Client: A histidine on a helix of my target, a Pseudomonas GreA/GreB family elongation factor, meets two loops of my nanobody. Residues are numbered sequentially along each chain.

The target is: MDKPHLLALIVATLAHDLDVLTRAAQTAYEAATAEENIAENKYDTLGLEASYLATGQARRSAEIRQALVIYQQLLLRDYDPARGVQVSNLVTLENEDGAQRRLFLGPEAAGLKIGEGDGLVTVITPRSPLGQQLLGKRVDDEVNLGAQVSFIVDVV

The starting nanobody is: QVQLVESGGGLVQAGGSLRLSCAASGFTFSINLMRWYRQAPGKEREWVAAITTLNGNTYYADSVKGRFTISRDNAKNTVYLQMNSLKPEDTAVYYCNVYSRSRSGPYKDYWGQGTQVTVSA

Structure prediction before any mutation:
Amino acid sequence: MDKPHLLALIVATLAHDLDVLTRAAQTAYEAATAEENIAENKYDTLGLEASYLATGQARRSAEIRQALVIYQQLLLRDYDPARGVQVSNLVTLENEDGAQRRLFLGPEAAGLKIGEGDGLVTVITPRSPLGQQLLGKRVDDEVNLGAQVSFIVDVV
Amino acid sequence: QVQLVESGGGLVQAGGSLRLSCAASGFTFSINLMRWYRQAPGKEREWVAAITTLNGNTYYADSVKGRFTISRDNAKNTVYLQMNSLKPEDTAVYYCNVYSRSRSGPYKDYWGQGTQVTVSA
Repeated sequence: MDKPHLLALIVATLAHDLDVLTRAAQTAYEAATAEENIAENKYDTLGLEASYLATGQARRSAEIRQALVIYQQLLLRDYDPARGVQVSNLVTLENEDGAQRRLFLGPEAAGLKIGEGDGLVTVITPRSPLGQQLLGKRVDDEVNLGAQVSFIVDVV
Repeated sequence: QVQLVESGGGLVQAGGSLRLSCAASGFTFSINLMRWYRQAPGKEREWVAAITTLNGNTYYADSVKGRFTISRDNAKNTVYLQMNSLKPEDTAVYYCNVYSRSRSGPYKDYWGQGTQVTVSA
């Protein structure tokens, strides 16, 4: 998968997730502020649950909005062996069993999964333990996932 | 019923231009990304360009960047591919693709039937 194509998919996925959460937060806000719920019983479980949901979804949507802006402005950098793995590099790991994982080292949205099967790419960030290990590494370098050992077999 | 209909293909000499169109209809859910792919004889289908539907961000394969421009008509659910400085290597069947899902469903690909582009030396 080309990195510009991967970036298009990340942006499209974040935009969709933002839209879903924004609509859900609006629905919960409307339920929480319904006049009969507020005026009659402010400790009503339905109204209270809707208020908590609206607040949590608003915070989550703000986080996604920030990530979306960052990815829309992200300049993709080619792998530079002199610097090792950096943000915007796509890393392929291979474990001792020969199984491969593709990881995009992104500035945000850790855990985002793009594609499926052999084409699956997982977004990680420099703030995660694996992301911290990858920074500055080169092809053939070792990284660890818990007890499992993996090697960097490709970076683009 | 979802339909994607490509048009605008044809025969053109190297250095020439073509504009492809893809009209999308029958979608009852959000379209997230509209893409162009191409497939040359004996090769696998490859991605060419993409445009996001919400923000209009555009992305290109390295082989076409600077020569091809993807755009969208917001009112018509139509995506275009302006192809300039065409090369014989651009000869392929060009496919329109929509990448979309319902709010909680899986992402799905929807494909057009393709339009032939032939670039002669």

Consultant: That is target H16, contacted by binder N32 and R101. All structures and binding effects here are predictions, with nothing made or measured. Each design mutates the reference, meaning the best nanobody so far.

Client: What about N to D at position 57 with Y to F at position 107?

Consultant: This design ranks far lower. In the reference, N57 in CDR2 hydrogen-bonds to target Q72, and Y107 in CDR3 rests on target T13. The mutations remove hydrogen-bond donors from both side chains, which may matter, but no reliable pose emerges to separate their effects.

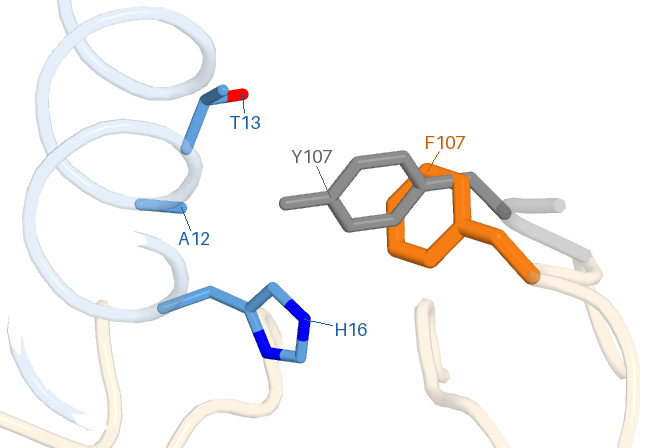
Y to F at position 107, overlaid on the reference pose near target T13 and H16, with the old side chain gray, the new orange and target residues blue. These views use one predicted model apiece and draw its polar contacts as dashes; the text follows the consensus of the predictions, so the two can differ.

Client: And N to Q at position 55 with Y to M at position 59?

Consultant: Binding is predicted to weaken greatly. In CDR2, N55 only grazes the target, while Y59 lies against target L7 and A8. The new pose is uncertain; flexible methionine may cover that patch less well than a flat ring.

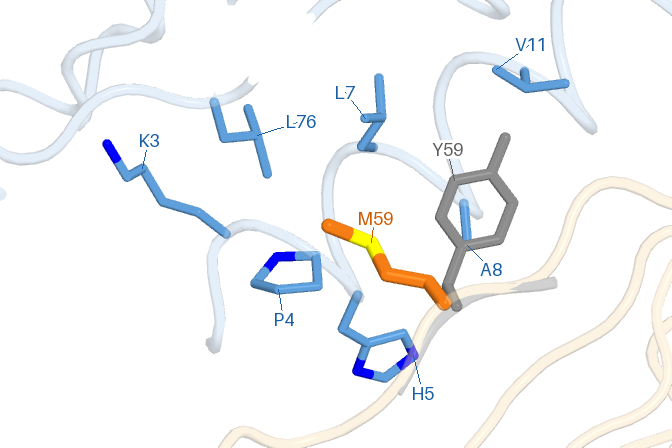
Y to M at position 59, overlaid near target L7 and A8.

Client: How about L to D at position 33 and Y to L at position 99?

Consultant: The pair is predicted to be strongly deleterious. L33 in CDR1 touches target A8, L9 and A12, and Y99 in CDR3 shares L9. No dependable pose remains, plausibly because burying aspartate among nonpolar side chains is costly.

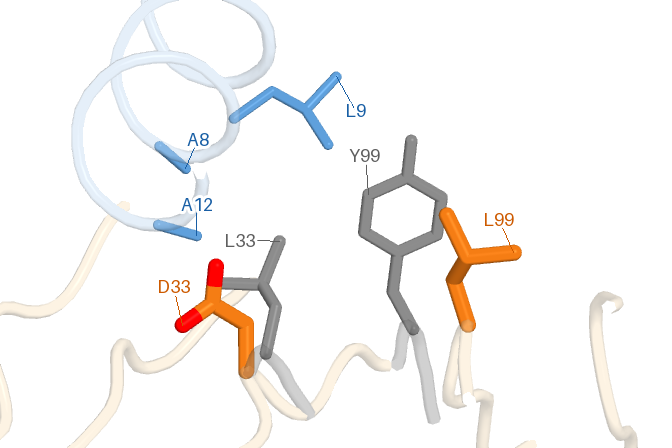
L to D at position 33 and Y to L at position 99, overlaid near target L9 and A12.

Client: Next, N to L at position 32 with R to W at position 35?

Consultant: It underperforms badly in silico, without a settled pose. These CDR1 residues originally hydrogen-bond to target histidines, N32 to H16 and R35 to H5. Bulky tryptophan may be unable to reproduce arginine's reach and geometry.

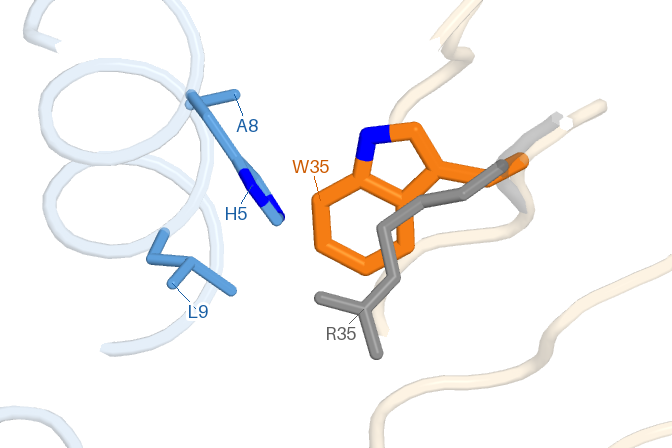
R to W at position 35, beside target H5, A8 and L9.

Client: What of L to K at position 33 and Y to R at position 59?

Consultant: That ranks much lower, and its placement is unclear. Both original residues cover the nonpolar face around target A8, which probably accommodates positive charges poorly.

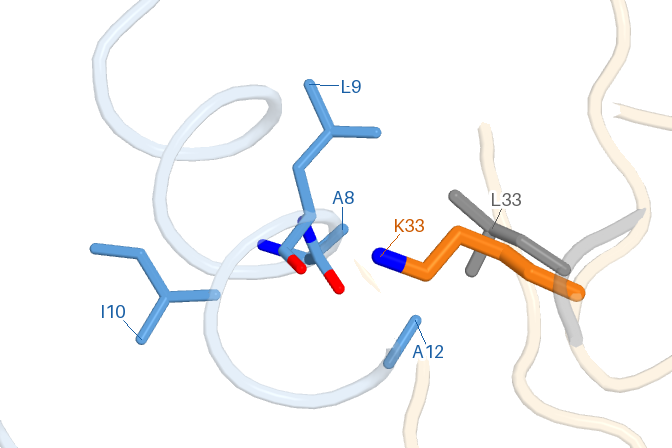
L to K at position 33, overlaid near target A8, L9 and A12.

Client: And T to D at position 52 with S to G at position 102?

Consultant: They are predicted to weaken binding sharply, leaving no trustworthy pose. T52 in CDR2 sits against target V11, while S102 in CDR3 skims target H16. Charge beside valine could be unfavorable, or glycine could loosen the loop.

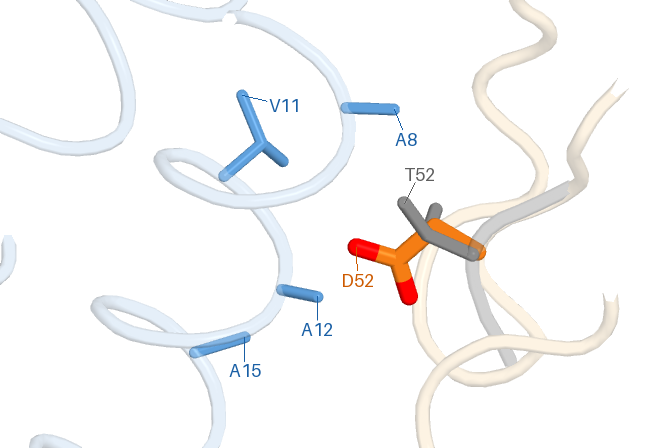
T to D at position 52, overlaid near target V11 and A12.

Client: What happens with N to A at position 32 and N to T at position 55?

Consultant: The design ranks far lower. Binder A32 loses the hydrogen bond to target H16 and keeps no steady contact, while T55 leans on target Q72, which N55 only brushed. These shifts do not clearly explain so large a drop.

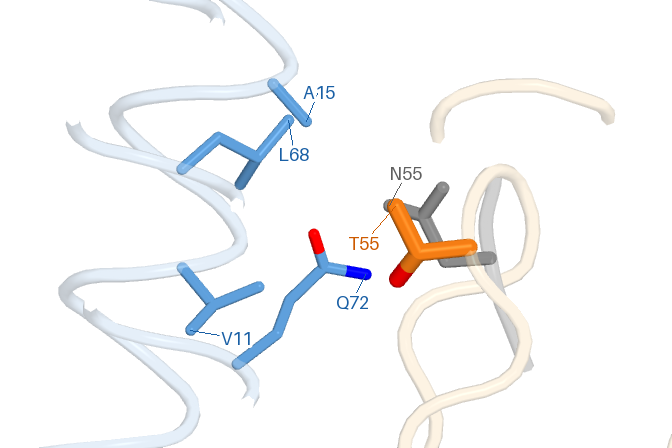
N to T at position 55, beside target L68 and Q72.

Client: How about Y to L at position 59 and R to M at position 103?

Consultant: It underperforms heavily in silico. R103 in CDR3 touches target V20 and lies near the positive target R23. Methionine would remove that repulsion, yet the pose becomes unreliable. Losing the ring over target L7 and A8 may contribute.

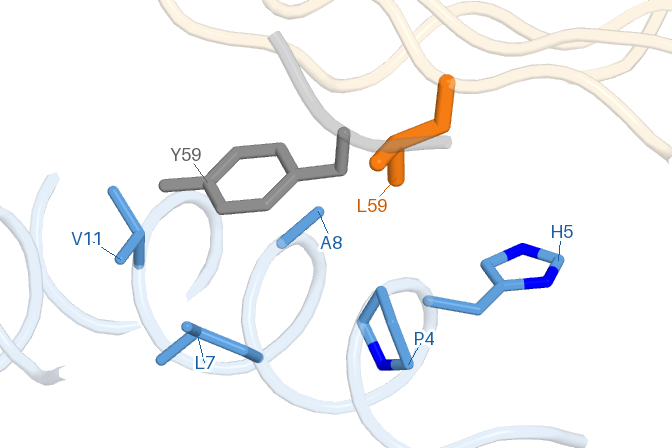
Y to L at position 59, beside target L7 and A8.

Client: And Y to E at position 59 with R to P at position 103?

Consultant: Again the prediction is strongly deleterious, with no clear pose. Glutamate would bring charge to target L7 and A8, and proline could distort CDR3 near target V20.

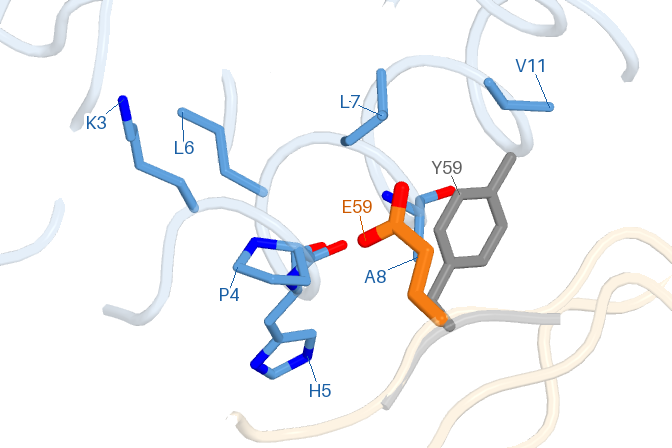
Y to E at position 59, overlaid near target L7 and A8.

Client: What about N to F at position 32 and N to K at position 57?

Consultant: This is predicted to be neutral, so the starting design remains the reference. F32 trades the hydrogen bond for contact with target A15, H16 and D19. K57 hydrogen-bonds to the backbone of target Q72, and binder N55 now rests on that residue too. Gains and losses may cancel.

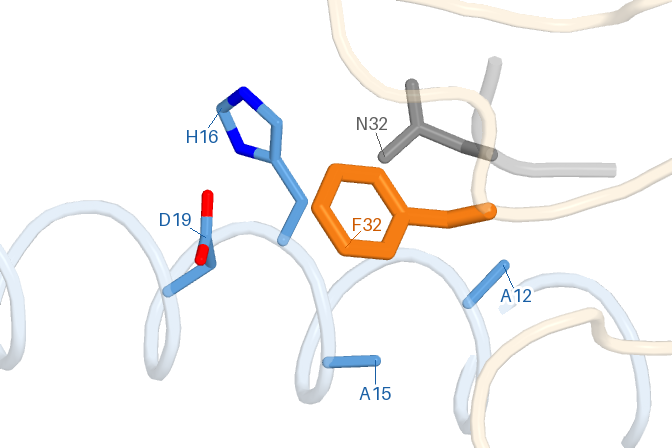
N to F at position 32, beside target A15, H16 and D19.

Client: Next, L to T at position 54 with N to D at position 55?

Consultant: Much weaker binding is predicted, and the pose is unresolved. L54 in CDR2 covers target A15, which N55 barely reaches. A shorter side chain beside a new charge may suit that nonpolar spot poorly.

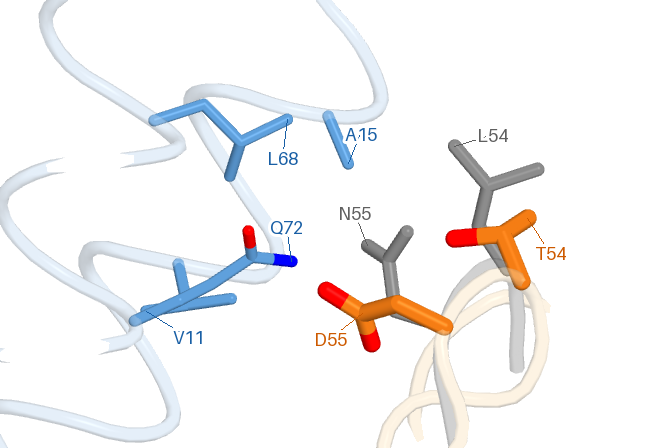
L to T at position 54 and N to D at position 55, overlaid near target A15 and Q72.

Client: And N to L at position 32 with Y to M at position 99?

Consultant: This design ranks higher and becomes the reference. L32 gives up the hydrogen bond but fits against target A12 as well as H16, while M99 keeps tyrosine's contact with target L9. Better nonpolar packing is plausible, though neither mutation is isolated. In hindsight, W35 looks the likelier problem in the earlier L32 design.

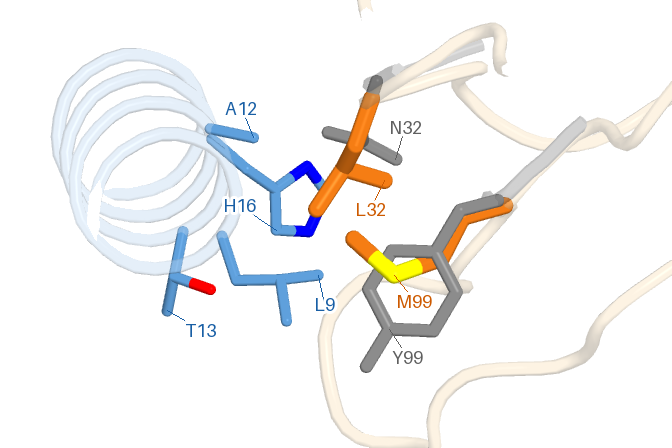
N to L at position 32 and Y to M at position 99, beside target L9, A12 and H16.

Client: From there, L to D at position 33 and R to K at position 103?

Consultant: The result ranks far lower, with no credible pose. Lysine preserves the charge near target V20, so suspicion falls mainly on aspartate replacing leucine against target L9 and A12.

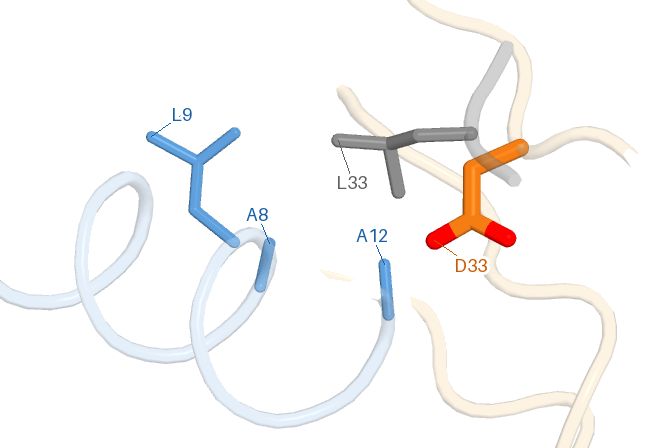
L to D at position 33, overlaid near target L9 and A12.

Client: What of T to V at position 52 and N to T at position 55?

Consultant: The pair is predicted to strengthen binding, and both mutations join the reference. Binder T52 touches target A12 in the previous reference; V52 reaches both V11 and A12. Exchanging a hydroxyl for a methyl plausibly suits that surface. T55, like N55, stays marginal, though its contribution cannot be excluded.

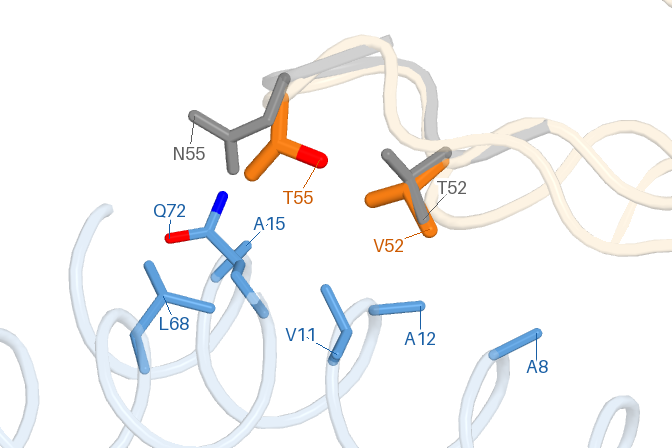
T to V at position 52 and N to T at position 55, beside target V11, A12 and Q72.

Client: And V to Q at position 52 with R to L at position 103?

Consultant: It underperforms by a wide margin in silico, and the pose is doubtful. R103 only skims the target in this reference, whereas V52 nestles against target V11 and A12, where glutamine may be too long and polar.

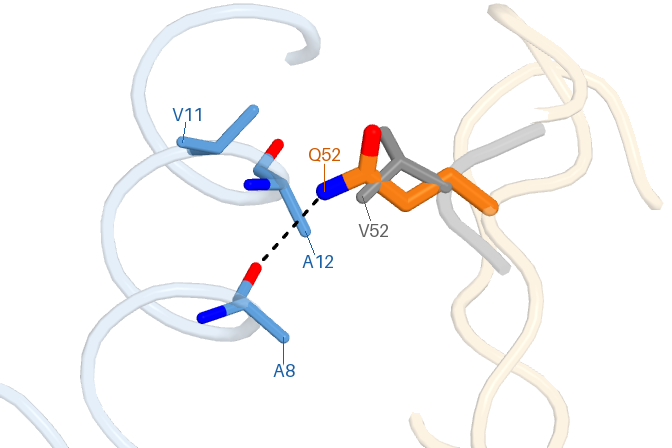
V to Q at position 52, beside target V11 and A12.

Client: How about L to G at position 32 and Y to F at position 59?

Consultant: It ranks about level, so the reference stands. G32 loses target H16 and scarcely touches A12. F59 keeps target L7 and A8 and adds V11, perhaps compensating. The ring appears more important than its hydroxyl, and a small residue at 32 is not always costly.

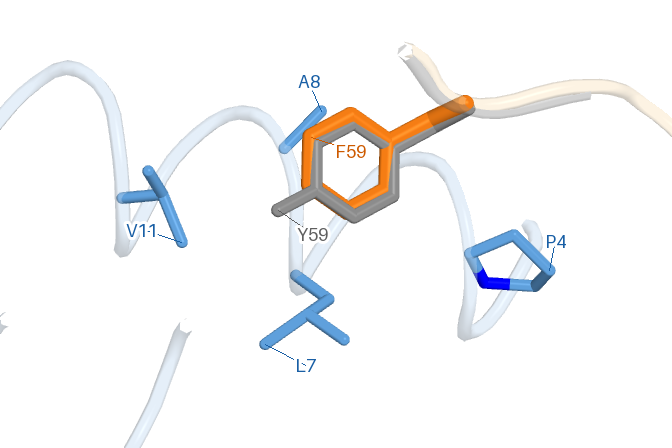
Y to F at position 59, beside target L7, A8 and V11.

Client: Which design is best overall?

Consultant: The one carrying L32, V52, T55 and M99, which ranks far higher than the start and has a confidently predicted interface.

Its sequence is: QVQLVESGGGLVQAGGSLRLSCAASGFTFSILLMRWYRQAPGKEREWVAAIVTLTGNTYYADSVKGRFTISRDNAKNTVYLQMNSLKPEDTAVYYCNVMSRSRSGPYKDYWGQGTQVTVSA

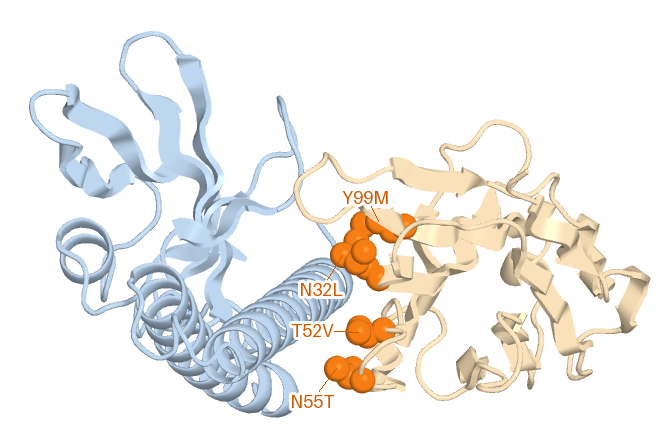
The final complex, with the target pale blue, the binder pale orange and mutated side chains as orange spheres.

Client: What does this target want from a binder?

Consultant: The predictions favor nonpolar coverage of the helical face from target L7 to H16: binder leucines at 32, 33 and 54, compact valine at 52, methionine at 99 and an aromatic ring at 59. Framework W47, never varied, covers target D2, P4 and H5.

Polar contacts surround that core. Binder R35 hydrogen-bonds to target H5, N57 to target Q72 and Y107 to target T13, while R101 forms a salt bridge with target D17.

The predictions argue against charge at 33, 52 or 59, a long polar side chain at 52, and losing the ring at 59. Since mutations come in pairs, each individual preference remains an inference.